# Side-chain choices in a minibinder against a DUF3303 protein

The target was a DUF3303 domain-containing protein, or possibly one domain of it. Its binding site combined a largely hydrophobic sheet face, a strand edge available for backbone pairing, and a nonpolar helix with its trailing loop.

Target sequence: MPYLLVNIYFPPHKGQEIGKKTLEVFQKFPEDPSIAKRVLQGAVMRTKNGILSMSVSEIPEGKLEEAIDRTNELLDAFSEIEGVNAEVLTVATLVEAMEMIGLKMPS

Starting minibinder, 87 residues: MTRREVNALLDVMEQHEKFASFARRLKRVFAEVPANHPDPEESHVAVIAVRNEGGRATIYLARPNMSEDILDRAMAILDELAEVMFQ

A model of the two together, with the target as the first chain:
């Protein structure tokens, strides 16, 4: 069960515009746990590339392509804002990664 | 990840020679994260994710309720782990 990592980078002076757009986007694309269940919502930090908003979602088996497609639609709304850059990455939990290399978690 | 979940993982890692040192070091650092739940075992400690790019790992650690000092020390250990994880 993969995680989907969504990073949105924006200039510090665009924060209010990003915040407003985020609210609009969540109304248009409400959480649907059958496609992607949010684990971390919009953790914000300063980076050399601007302000980063990091979100992590857990993707049900068989839903990865649908989740990526929906995420790309969501990110299109942010493309209107000058200076915004986004990336979508598939990632594993540390538990999943350790299991892939042979560690067996007790159930 | 809650404290219960993190410790369960680290206990398993500690049973493996390759990862035992990392597990002990991470237990000490994560123990410094302040409680943020009435049940200490349900305190949220970290979100930890891994990306494998052709045998090269990157570990991501999100900062829920973690001071910069604790975060930096945890990331240093996780970066070392990432270097050996898929070898």
């Amino acid at each position: 069960m993969p995680y989907l990592l969504v990073n949105i980078y924006f200039p510090p002076h665009k924060g209010q515009e990003i915040g407003k757009k985020t609210l609009e986007v969540f109304q248009k694309f409400p959480e649907d746990p059958s496609i992607a269940k949010r684990v971390l919502q919009g953790a914000v930090m300063r980076t050399k590339n601007g302000i980063l908003s990091m979100s992590v979602s857990e993707i049900p088996e068989g839903k990865l392509e649908e989740a990526i497609d929906r995420t790309n639609e969501l990110l299109d709304a942010f493309s209107e804002i000058e200076g915004v850059n986004a990336e979508v990455l598939t990632v594993a939990t540390l538990v999943e990664a350790m299991e892939m290399i042979g560690l067996k978690m007790p159930s | 990840m809650t404290r219960r979940e993190v410790n369960a993982l680290l206990d398993v890692m500690e049973q493996h020679e390759k990862f035992a040192s990392f597990a002990r070091r991470l237990k000490r650092v994560f123990a410094e994260v302040p409680a943020n739940h009435p049940d200490p075992e349900e305190s949220h400690v970290a979100v930890i994710a891994v990306r494998n790019e052709g045998g090269r790992a990157t570990i991501y650690l999100a900062r829920p309720n973690m001071s910069e000092d604790i975060l930096d020390r945890a990331m240093a250990i996780l970066d070392e782990l990432a270097e050996v994880m898929f070898q």

The binder's first strand formed backbone hydrogen bonds from I48 to target L94 and from V50 to target A92. Its helices met the target's helix and loop around M98, I101 and L103. All structures and mutation effects were inferred from computational predictions, and none was measured.

## 1. V to P at position 50

This mutation was predicted to impair binding. Binder V50 had hydrogen-bonded to the backbone of target A92 and rested against target L94 and A97, whereas the mutant could not be placed reliably. Proline lacks an amide hydrogen and probably disrupted the strand pairing. The starting design remained the current lead.

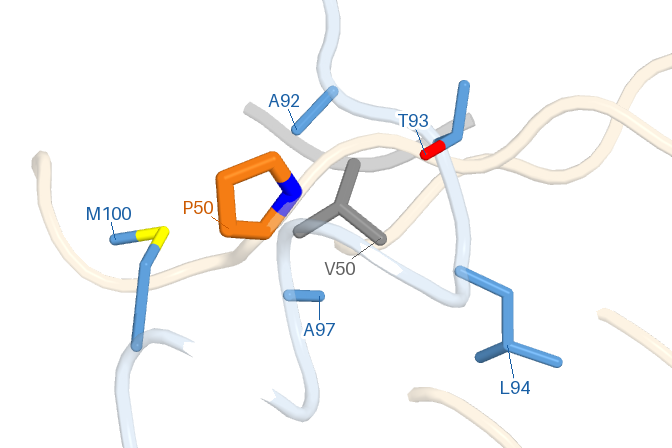
V to P at position 50, with the old side chain gray, the new one orange, and target A92, L94 and A97 blue. Here and below, any dashes link polar atoms that lie close in one sampled model; only those that persist from model to model count as bonds in the text.

## 2. L to Y at position 71

Tyrosine was expected to enhance affinity, and this mutant became the current lead. L71, in the binder's third helix, had made no consistent target contact, but Y71 reached target M45. Aromatic rings pack well against methionine, which plausibly explained the gain.

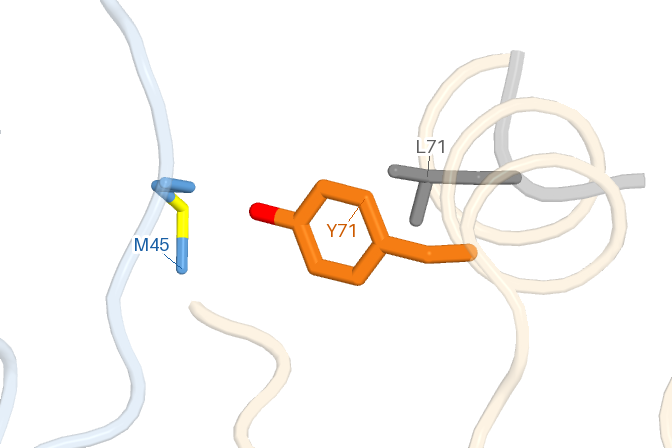
L to Y at position 71, beside target M45.

## 3. R to H at position 51

Predicted binding was essentially unchanged, so arginine stayed. On the binder's first strand, R51 had leaned on target L89 and hydrogen-bonded to the backbone of target T90. Histidine kept the packing and gave up the bond, apparently at little net cost.

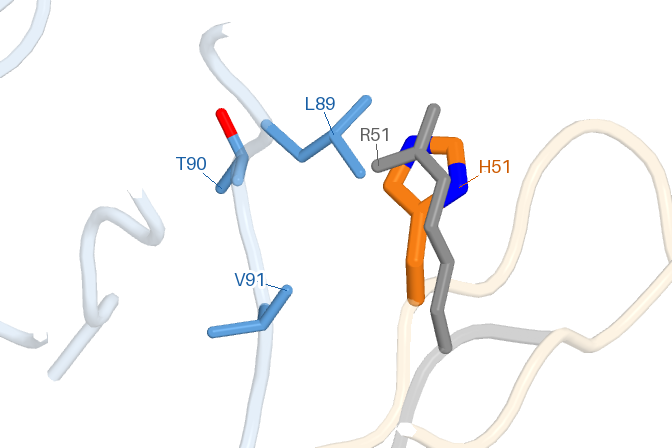
R to H at position 51, near target L89, T90 and V91.

## 4. V to L at position 47 and R to W at position 63

The pair left expected affinity about the same and was not retained. In the current lead, binder V47 lay against target Y3 and V56, while leucine met target L40 and V56. Binder loop residue R63 had grazed target L40 and A43, and tryptophan only brushed the latter. Extra hydrophobic surface seemed to find little more to cover.

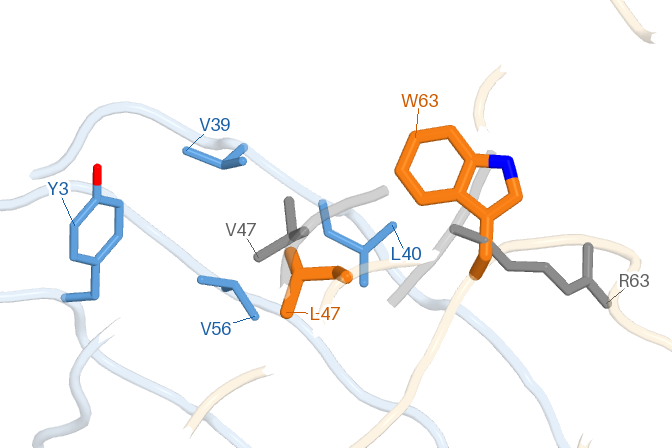
V to L at position 47 and R to W at position 63, with target Y3, V39, L40 and V56.

## 5. Y to T at position 60 and F to I at position 86

Together these mutations were predicted to impair binding severely, and both were dropped. Y60, on the binder's second strand, had covered target L5 and L89, and binder F86 had contacted target I101. The mutant had no dependable bound arrangement. Smaller, branched side chains may have covered these nonpolar patches poorly, but the loss could not be assigned to either mutation alone.

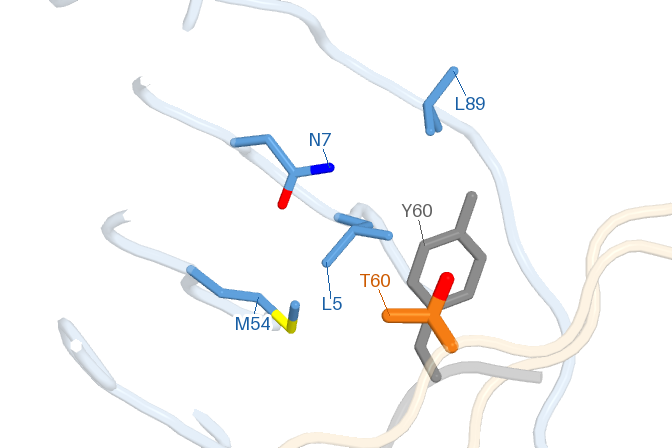
Y to T at position 60, facing target L5, N7, M54 and L89.

## 6. H to W at position 16

Tryptophan made no clear difference to predicted binding, and the current lead stood. It preserved this binder loop position's contact with target L103 and added target G102. Nearby, binder L9 gained target L103, binder F19 shifted from target L103 to M98, and binder L81 lost target M98. These exchanges may have cancelled out.

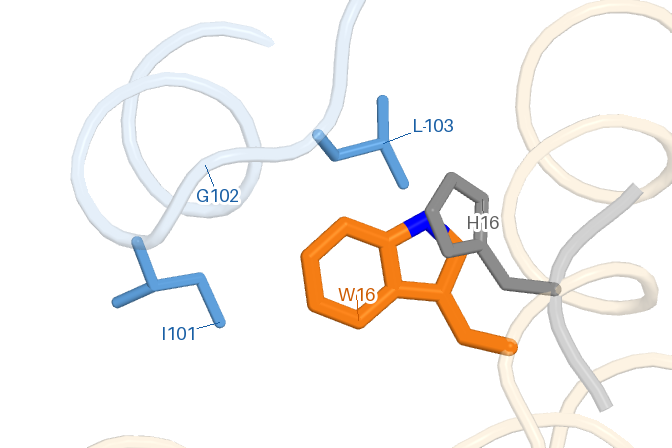
H to W at position 16, alongside target I101, G102 and L103.

## 7. L to S at position 61

Serine was expected to reduce affinity sharply, so leucine was kept. L61, on the binder's second strand, had only skimmed target M54, yet the mutant's placement became uncertain. That light contact did not explain so large an effect. Leucine may instead have supported the binder's own hydrophobic core.

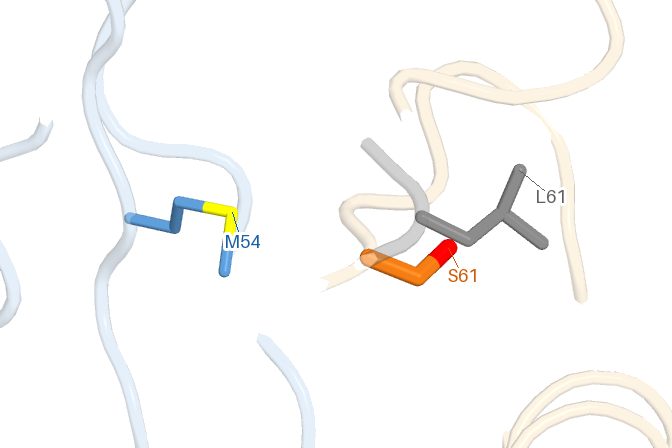
L to S at position 61, near target M54.

## 8. I to G at position 48

A large loss of affinity was predicted, and the mutant was set aside. Binder I48 had engaged target L94 through both packing and a backbone hydrogen bond. With glycine, no reliable complex emerged. Removing the side chain probably cost nonpolar contact and also loosened the pairing strand.

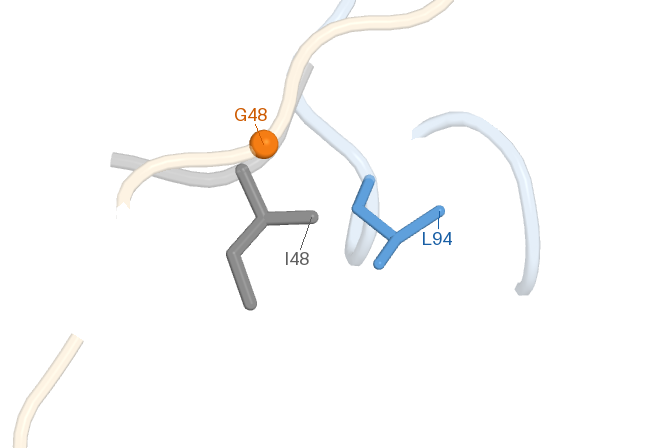
I to G at position 48, next to target L94.

## 9. A to F at position 49

This mutant was predicted to improve binding and took over as the current lead. Binder A49 had reached only target V91, whereas phenylalanine spread across target Y3, V56, V91, A92 and T93. Binder R51 also gained a hydrogen bond to target T90. The ring appeared to fill space over the target's sheet that a methyl group had left open.

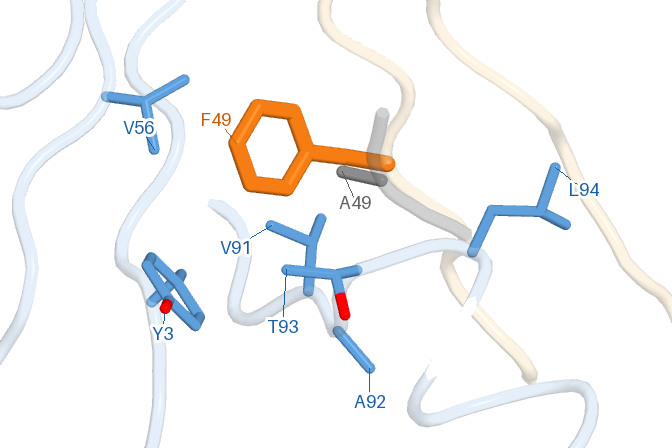
A to F at position 49, among target Y3, V56, V91, A92 and T93.

## 10. V to F at position 50

Here phenylalanine was expected to reduce affinity, and valine stayed. The backbone bond to target A92 survived, but side-chain packing moved from target L94 and A97 to target A97 and M100. The ring was probably too bulky to sit where the compact, strand-favoring valine had.

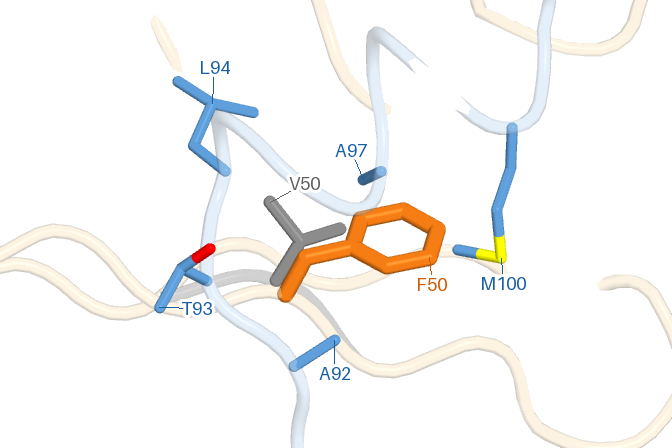
V to F at position 50, with target A92, L94, A97 and M100.

## 11. R to H at position 51 and R to G at position 63

The double mutant was expected to enhance affinity and became the current lead. Binder H51 retained the packing against target L89 and the bond to the backbone of target T90, although arginine's other bond to that residue disappeared. Binder position 63 grazed target M45 both before and after.

These contacts did not explain the gain. Histidine alone had been neutral in an earlier lead, and glycine was never tested alone, so neither could take the credit.

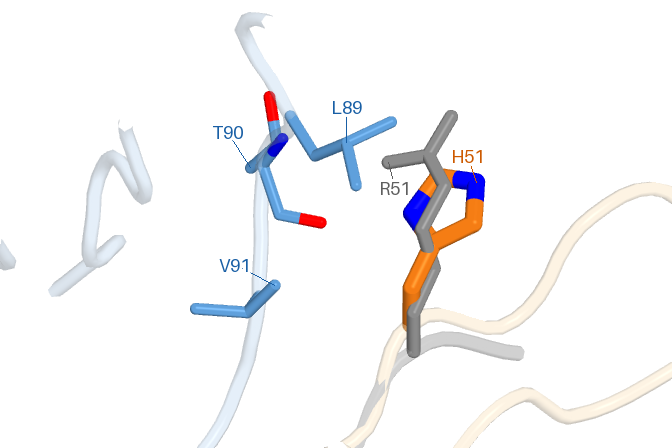
R to H at position 51, beside target L89, T90 and V91.

## 12. V to Y at position 50

Tyrosine was predicted to impair binding and was not carried forward. Like phenylalanine, it kept the backbone bond to target A92 and the contact with target A97, while trading target L94 for M100. New contacts from binder F49 to target L5 and from binder M85 to target L94 evidently did not compensate.

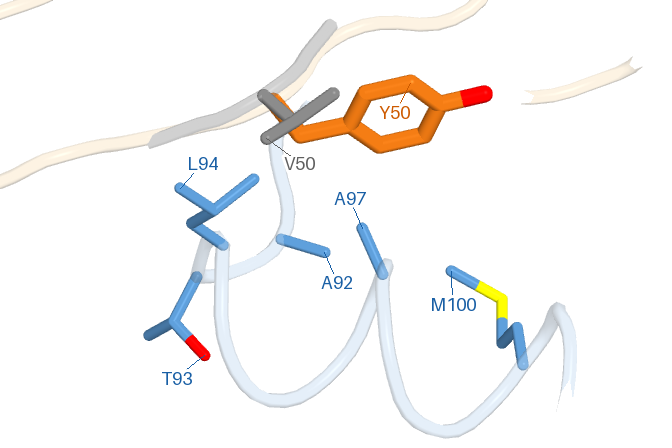
V to Y at position 50, near target A92, L94, A97 and M100.

## 13. H to E at position 51

Expected affinity fell with glutamate, leaving the current lead in place. Binder H51 had rested on target L89 and bonded to the backbone of target T90, but E51 only brushed target L89, T90 and V91. Binder M13 also lost target L103. A carboxylate cannot donate a hydrogen bond as histidine and arginine can, and it likely suited the neighboring leucine poorly.

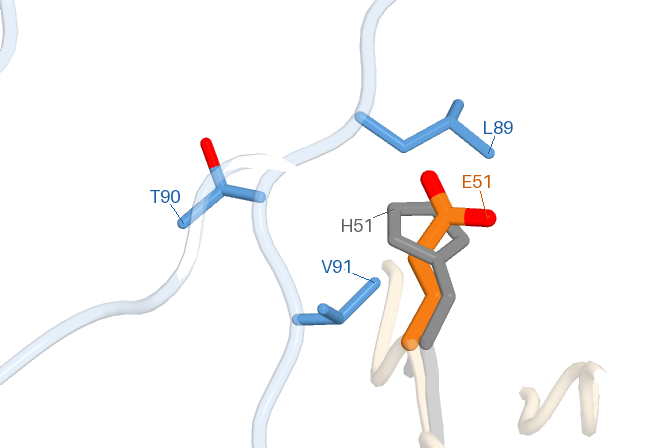
H to E at position 51, facing target L89, T90 and V91.

## 14. V to F at position 50

In the lead that now carried H51 and G63, phenylalanine was again predicted to impair binding, and it was discarded. It once more kept the bond to target A92 and exchanged target L94 for M100. Although binder L9 gained target M98 and binder A62 gained target M45, the repeated result suggested a local mismatch in shape.

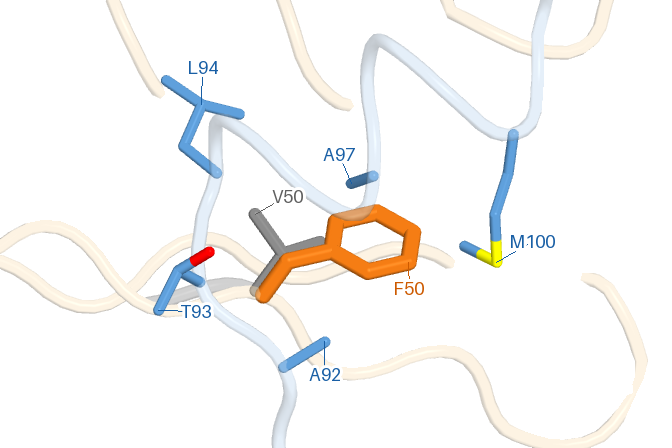
V to F at position 50, alongside target A92, L94, A97 and M100.

## 15. I to F at position 59

The mutation was roughly neutral for predicted affinity, so isoleucine remained. I59, on the binder's second strand, had lacked a stable target contact, and phenylalanine reached target L94. However, binder M13 lost target L103 and binder L81 lost target M98, possibly offsetting the new packing.

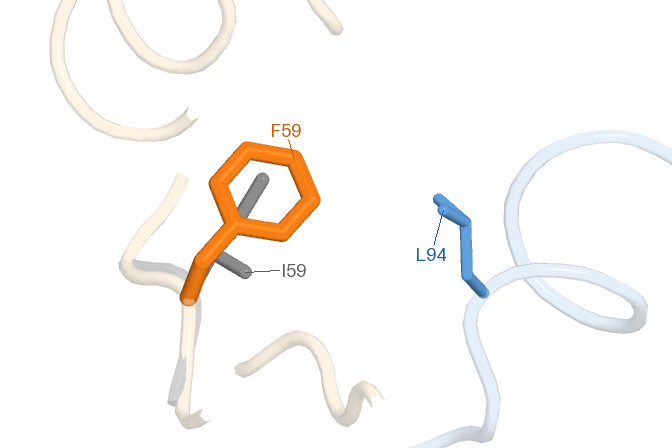
I to F at position 59, near target L94.

## 16. V to D at position 47

Aspartate was predicted to improve binding greatly, making this mutant the current lead. Both side chains made only glancing contact with target L40, so direct contacts did not explain the result. Elsewhere, binder F49 gained target L5 and M54 while leaving target Y3, binder P64 gained target A43, and binder M13 lost target L103. Aspartate may have subtly changed how the strand sat against the target's sheet.

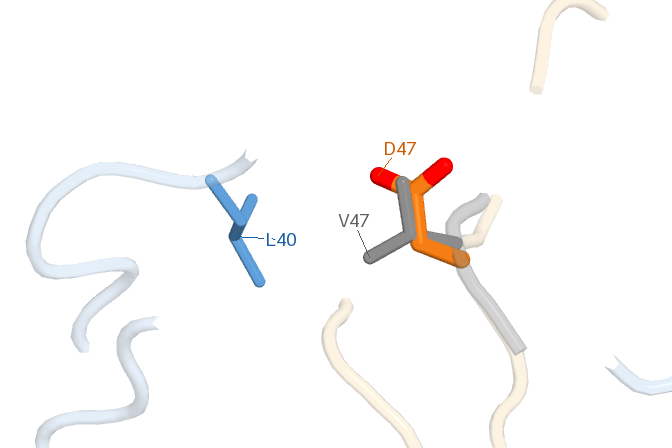
V to D at position 47, beside target L40.

## The resulting design and the target's preferences

Mutant 16 was the best overall, with far stronger predicted binding than the start. It carried D47, F49, H51, G63 and Y71.

Final sequence: MTRREVNALLDVMEQHEKFASFARRLKRVFAEVPANHPDPEESHVADIFVHNEGGRATIYLAGPNMSEDIYDRAMAILDELAEVMFQ

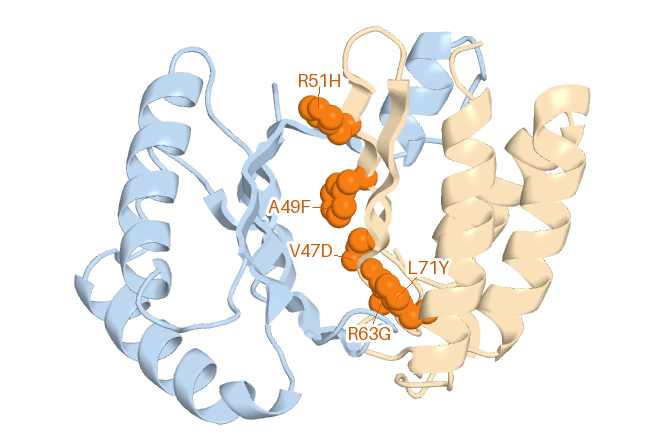
The whole final complex, with the target pale blue, the binder pale orange, and side chains that differ from the start as orange spheres.

The predictions favored a binder strand paired with the backbone of target A92 and L94, using branched hydrophobic residues at binder positions 48 and 50. Between them, an aromatic ring at 49 covered the target's nonpolar sheet. Position 51 suited histidine or arginine, each able to pack against target L89 and donate a hydrogen bond to target T90. Aspartate was preferred at binder position 47, for reasons that remained unclear.

Around this strand, the favored design placed binder Y60 on target L5 and L89, binder Y71 on target M45 and T47, and binder F86 on target I101. The binder's nonpolar L9, V12, M13, F19 and L81 covered the target's helix and trailing loop.

The predictions argued against glycine at binder position 48, proline or aromatic rings at 50, glutamate at 51, serine at 61, and removing the rings at 60 and 86 together. Added bulk was favored at 49 and 71, where it reached more of the target, but brought no clear benefit at 16 or 59, where other contacts were lost in exchange.